Interviewer: What surface does this binder cover? The target is the archaeal hydrogenase isoenzymes formation protein HypC.

Target sequence: MCISFPARIIRISDDGMRAEAESMIDGSMIDVNILFLPDTKVGDYIMVHAGVGVRVVSKEYAMRICSIFREQVI

Starting minibinder: SYIERMKEILRRALRSGKRSAARILILVMSAFFYGRGEERLLERASRLYQAPRIDYREVDRLLEELKRRVREEGGEELLELIEAVERRIRARQ

This is the structural model for those sequences.
Amino acid sequence: MCISFPARIIRISDDGMRAEAESMIDGSMIDVNILFLPDTKVGDYIMVHAGVGVRVVSKEYAMRICSIFREQVI
Amino acid sequence: SYIERMKEILRRALRSGKRSAARILILVMSAFFYGRGEERLLERASRLYQAPRIDYREVDRLLEELKRRVREEGGEELLELIEAVERRIRARQ
Repeated sequence: MCISFPARIIRISDDGMRAEAESMIDGSMIDVNILFLPDTKVGDYIMVHAGVGVRVVSKEYAMRICSIFREQVI
Repeated sequence: SYIERMKEILRRALRSGKRSAARILILVMSAFFYGRGEERLLERASRLYQAPRIDYREVDRLLEELKRRVREEGGEELLELIEAVERRIRARQ
């Protein structure tokens, strides 16, 4: 899987290196490496690539990306 | 590059238990491979991290790939920290 997808941070580990996030594409819970995103907080929206959180994004941006993904399923 | 962040994280691994240190090292490998576009190595590191038990043979294989690349980039301090964590993980006792 080489495409980034949006997710929302649900929980951040005590050491701050991992997060439990909910994929906005299918609702699945995923364990995300957030070493690139040290200032991320619970409730933030992020883009995930191959298990790595790569960018913090706005809710509006994340929702637009979700719309594009859903339009591709036909 | 997030080299200074990786060094900080590896220093924390030296103060951690062996299993925690191994998991931290895998996260650092994932970040490094992502940052250099090493997609296949990143996918291997991601699978290694997600597995319920640590496959230490795969850790060793990926670690060799990491050390080679860090050495090629002239990352002497980063390499020293990686090797110290490697010794931490392998220590008997």

Designer: Three helices of the 93-residue binder cover a patch of strands and loops. There the target offers hydrophobic M17, L35, F36 and A50 alongside polar R18, D31, N33 and H49. All structures and binding changes here are computed predictions, not observations.

Interviewer: Is R12Y with I24F enhancing, neutral or detrimental for affinity?

Designer: Detrimental, by prediction. Binder R12 hydrogen-bonds to the target's D15 backbone, and I24 rests on target M17. The rings may be too bulky, but the variant has no reliable placement to check. The start remains our baseline, which changes only when a variant improves on it.

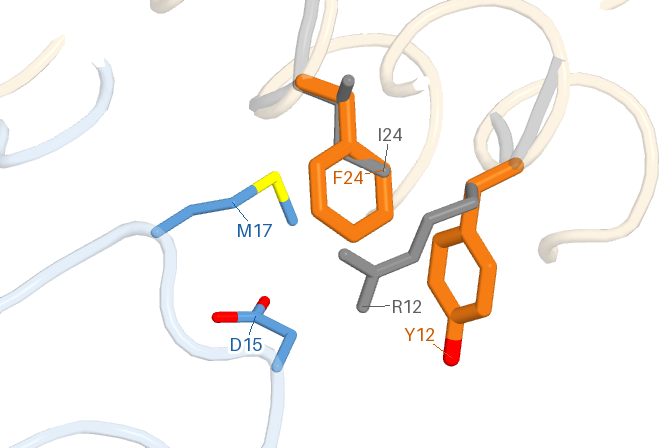
R12Y and I24F are overlaid on the earlier pose near target D15 and M17, with old side chains gray, new ones orange and target residues blue. In every panel, a dashed line is a polar contact in that particular model; the description keeps to bonds found in a majority of the models.

Interviewer: Does binding survive E39Q intact?

Designer: Yes, predicted binding is about the same. This helix 3 residue gives up its hydrogen bond to target H49 and only grazes C2. Binder Y2 gains a bond to the target's F36 backbone, which may compensate.

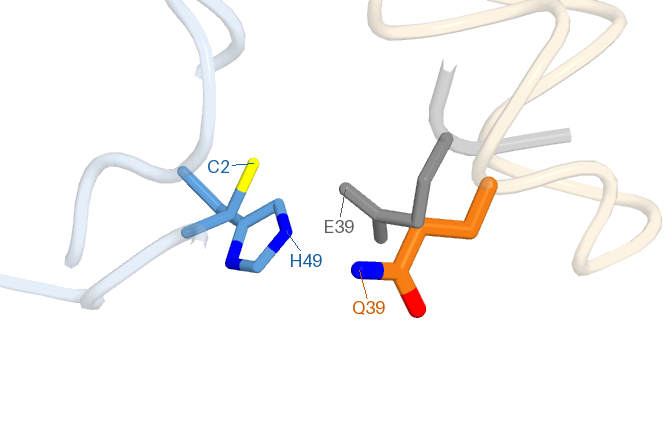
E39Q is shown with target C2 and H49.

Interviewer: Is the effect of R12S with L27M positive, negative or null?

Designer: Essentially null, as modelled. Serine loses the bond to target D15, and methionine keeps N33 but leaves M17 and R18. Possibly offsetting this, binder R5 reaches the target's L35 backbone and P38.

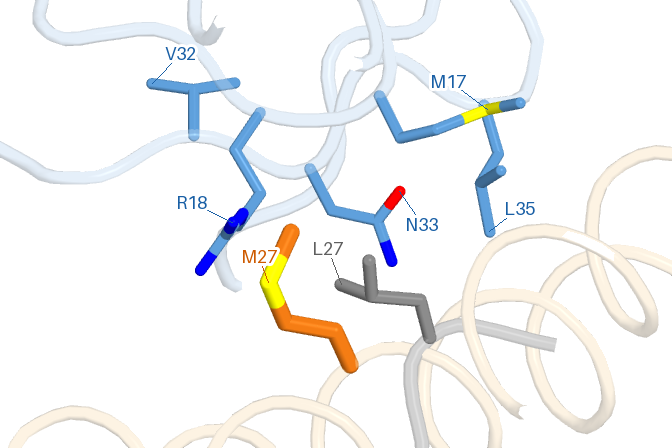
L27M is shown with target M17, R18 and N33.

Interviewer: How would you classify R12A with L42Y?

Designer: Detrimental to predicted affinity, and no dependable pose emerges. Alanine cannot make arginine's bond to target D15, and tyrosine may crowd target A50, where leucine sat. Either could be responsible.

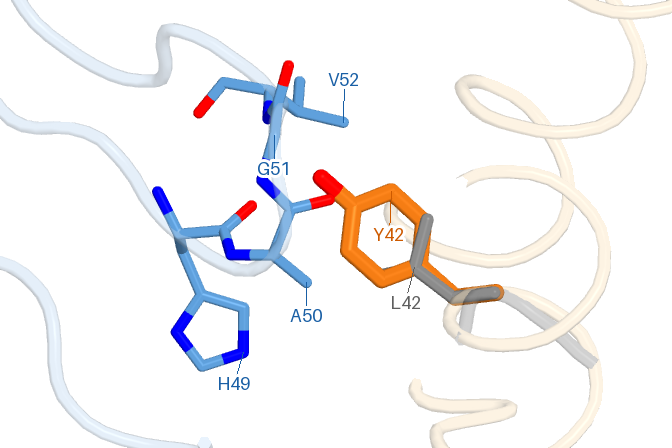
L42Y is overlaid on the earlier pose near target H49, A50 and V52.

Interviewer: Does binding hold up under S30Q?

Designer: Yes, and it is predicted to improve. On helix 2, serine only brushes target N33 and V52. Glutamine's extra length apparently closes the gap, letting it hydrogen-bond to N33 and lie against V52. Binder R5 also bonds to the target's L35 backbone. S30Q joins the baseline.

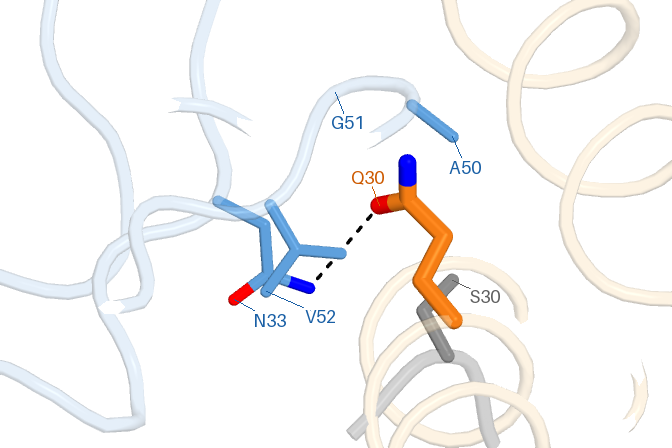
S30Q is shown with target N33 and V52.

Interviewer: Which way does L27A with Y49D move affinity, if at all?

Designer: Downward, in the prediction. Aspartate forms a salt bridge with target R18 but gives up tyrosine's packing on R18 and D31 and its bond to D31. Alanine loses leucine's hold on target M17, R18 and N33. Other contacts shift too, and the new bridge seems insufficient to cover the losses.

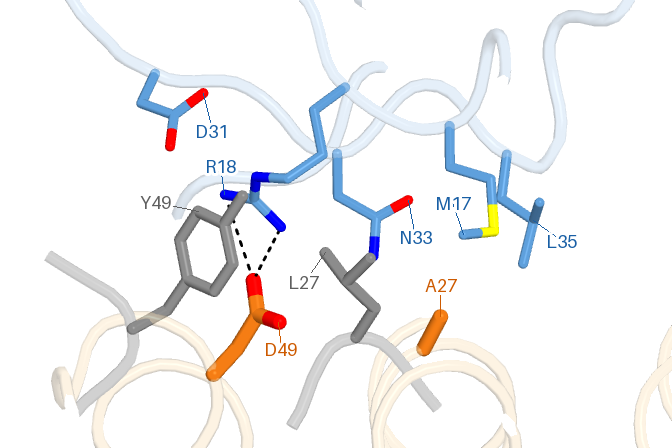
L27A and Y49D are shown with target M17, R18, D31 and N33.

Interviewer: Is R12A with Q30T enhancing, neutral or detrimental?

Designer: Strongly detrimental, as computed, with no trustworthy pose. Short, branched threonine probably cannot reach target N33 and V52 as glutamine does. Binder R12 only skims target D15 and M17 in this baseline, but its removal may contribute.

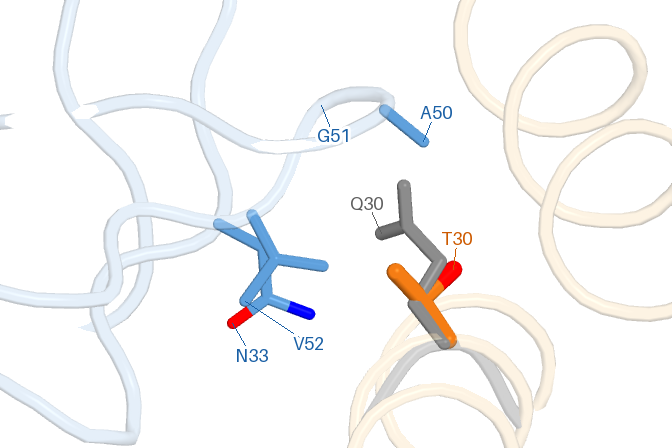
Q30T is overlaid on the earlier pose near target N33 and V52.

Interviewer: Does binding survive L27D?

Designer: Yes, it is expected to stay roughly intact. Aspartate keeps contact with target M17 and the backbone bond to N33, and forms a salt bridge with R18, which binder Q30 now also bonds. Contacts lost elsewhere with target L35, F36 and D31 may cancel those gains.

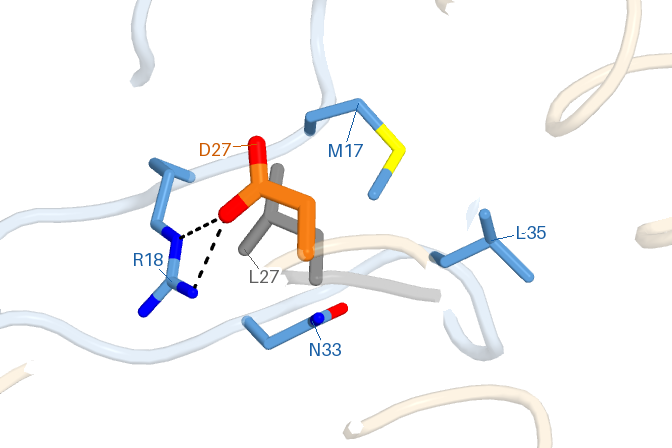
L27D is shown with target M17, R18 and N33.

Interviewer: Is L27D combined with Q50N positive, negative or null?

Designer: About null, by prediction. Aspartate again pairs with target R18, while the shorter asparagine drops glutamine's bond to the target's D31 backbone. L27D alone also loses that bond, so the shortening may cost little more.

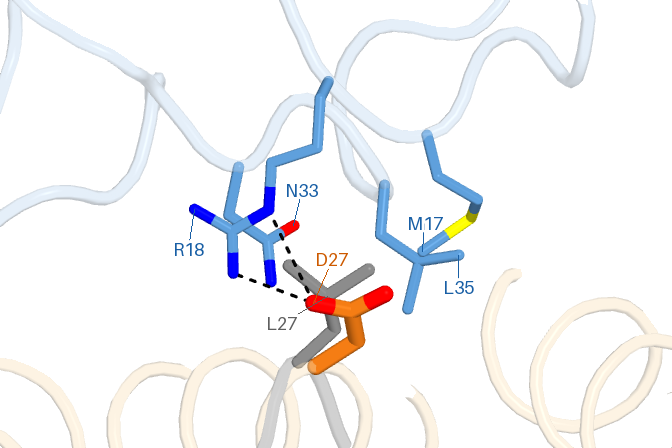
L27D is shown with target M17, R18, N33 and L35.

Interviewer: How do you classify L42I?

Designer: Detrimental to modelled affinity. Leucine sits against target A50, whereas isoleucine hardly reaches it, and binder E43 loses its bond to the target's C2 backbone. The two side chains are equal in size, so branching seems to matter.

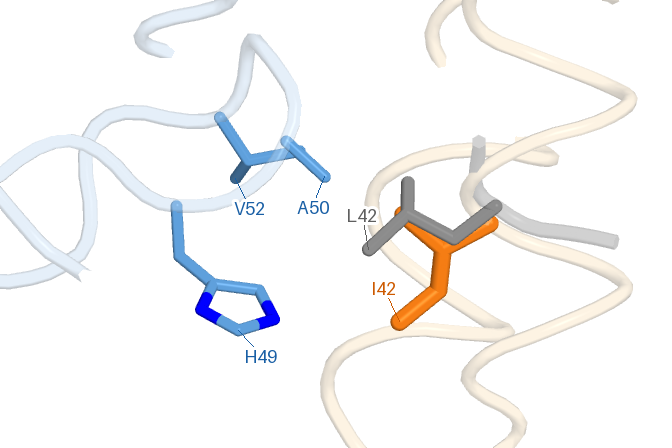
L42I is shown with target H49, A50 and V52.

Interviewer: Does binding come through Q30S with L48A intact?

Designer: No, it is predicted to weaken. Serine gives back the bond to target N33 and the packing against V52. Binder position 48 has no lasting target contact either way, so the reversal is the likelier cause.

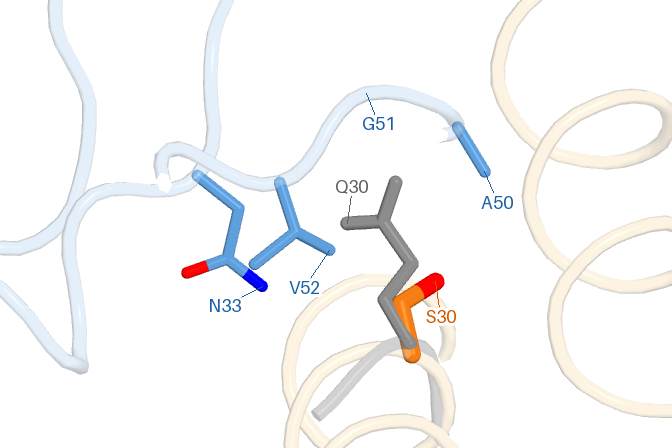
Q30S is shown with target N33 and V52.

Interviewer: Is the effect of G35A with E43R positive, negative or null?

Designer: Strongly positive, as computed, and both swaps enter the baseline. Alanine puts a methyl group against target F36, where glycine made no stable contact, and may also steady helix 2. Arginine still lies against target C2, though glutamate's bonds to the M1 and C2 backbones disappear, as does binder Q50's bond to D31. The added packing is a plausible explanation, but neither swap is tested alone.

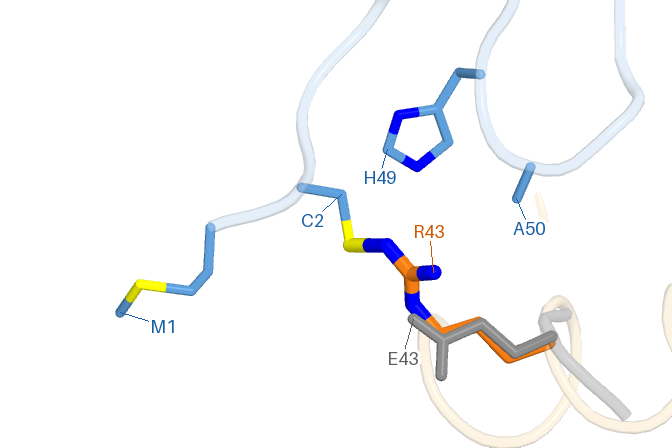
E43R is shown with target M1 and C2.

Interviewer: Is R5G enhancing, neutral or detrimental?

Designer: Detrimental, by prediction. Arginine bonds to the target's L35 backbone and leans on P38. Glycine does neither and may loosen helix 1. Binder R43 picks up target A50, apparently too little to compensate.

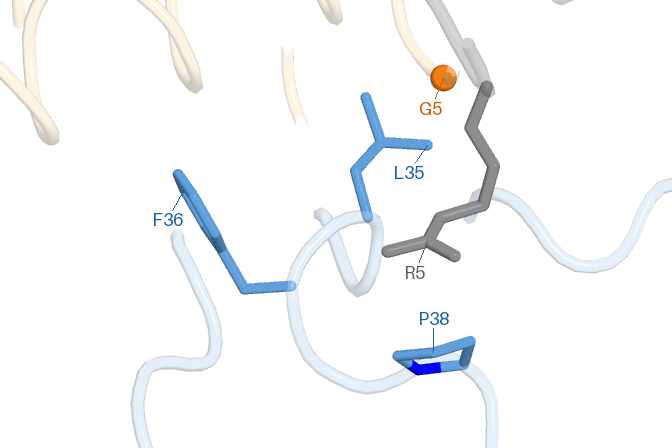
R5G is shown with target L35, F36 and P38.

Interviewer: Does binding withstand Y2V with A31L?

Designer: Yes, modelled binding hardly changes. Valine mostly withdraws from target F36, while leucine touches L35 and F36 just as alanine did. Contacts elsewhere both appear and vanish, perhaps balancing out.

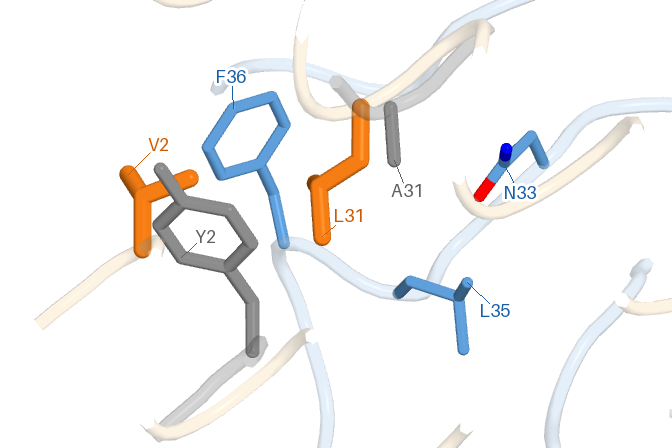
Y2V and A31L are shown with target L35 and F36.

Interviewer: Is E39P with R43Q positive, negative or null?

Designer: Negative for predicted affinity. Proline loses glutamate's contacts with target H49 and C2, and glutamine only grazes M1 and C2. Since E39Q shed the H49 bond harmlessly, helix distortion by proline or the lost C2 packing seems a better explanation.

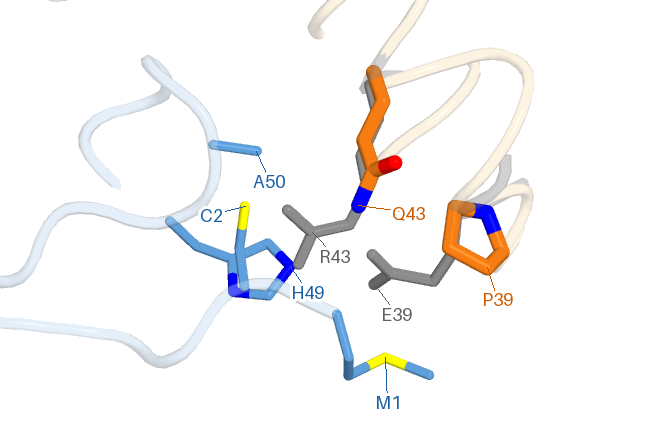
E39P and R43Q are shown with target M1, C2 and H49.

Interviewer: How would you classify Y49R with G75D?

Designer: Enhancing, as modelled, so both join the baseline. Tyrosine lay against target R18 and D31 and bonded to D31. Arginine leaves R18, forms a salt bridge with D31, bonds to its backbone and touches N33. Binder Q30 also settles against target V52. Binder position 75 is in a loop without steady target contact, so the charge pairing probably matters more, though it isn't isolated.

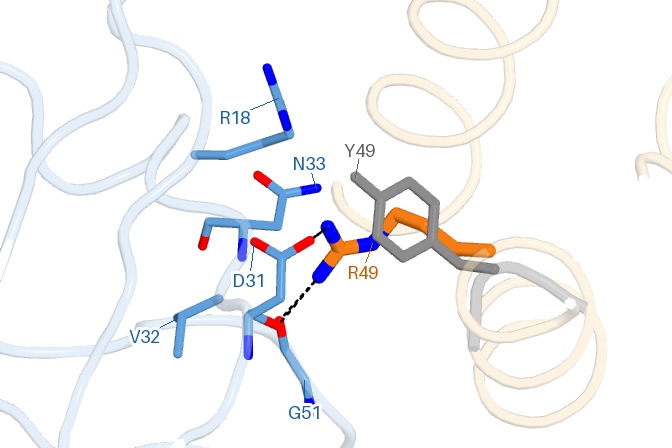
Y49R is shown with target R18, D31 and N33.

Interviewer: Does binding survive L42Y with R49A intact?

Designer: No, predicted binding weakens sharply, leaving no reliable pose. Alanine cannot pair with target D31, and tyrosine may again crowd A50. Their shares of the loss cannot be separated.

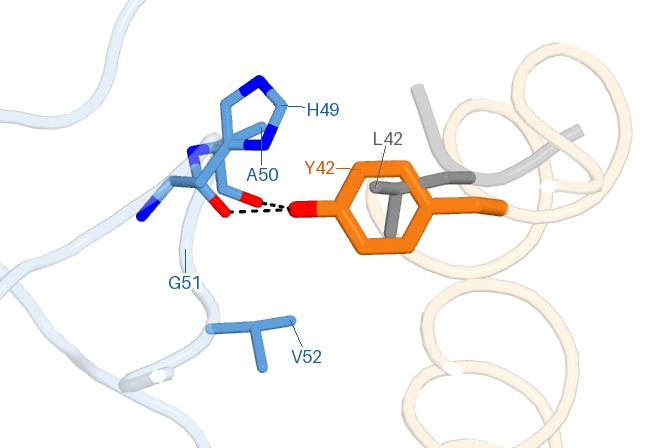
L42Y is overlaid on the earlier pose near target A50, G51 and V52.

Interviewer: Which design is best overall?

Designer: The one carrying S30Q, G35A, E43R, Y49R and G75D. It is predicted to bind far better than the start, with a confidently modelled interface.

Its sequence: SYIERMKEILRRALRSGKRSAARILILVMQAFFYARGEERLLRRASRLRQAPRIDYREVDRLLEELKRRVREEGDEELLELIEAVERRIRARQ

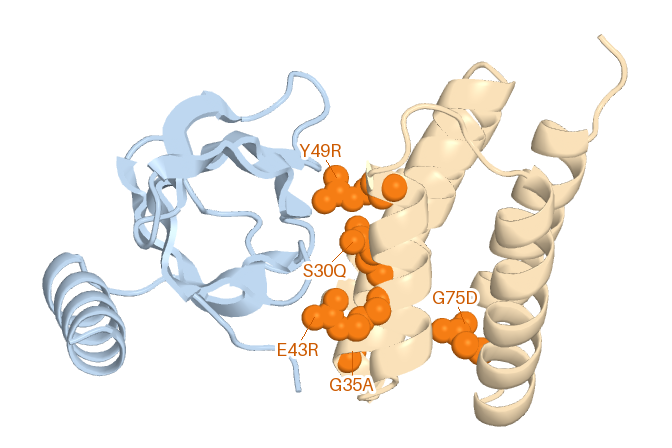
The whole complex shows the target in pale blue and the binder in pale orange, with side chains changed from the start as orange spheres.

Interviewer: What does this target want from a binder?

Designer: The predictions favor hydrophobic cover combined with long polar side chains. Binder I9, I24 and L27 cover target M17, while Y2, A31, Y34 and A35 surround F36, and L42 fits against A50. Glutamine at binder position 30 reaches target N33 and V52. Arginine at 49 pairs with target D31, and arginine at 5 holds the L35 backbone. Keep binder A35 and R43 together, since their benefit appears as a pair.

Positions 2, 27, 31 and 39 tolerate some substitutions, and a new salt bridge need not help if packing is lost. The predictions argue against shortening Q30, putting glycine at 5 or isoleucine at 42. Less certainly, because they come in paired swaps, avoid tyrosine at 42, proline at 39, rings at 12 and 24, and alanine or aspartate at 49.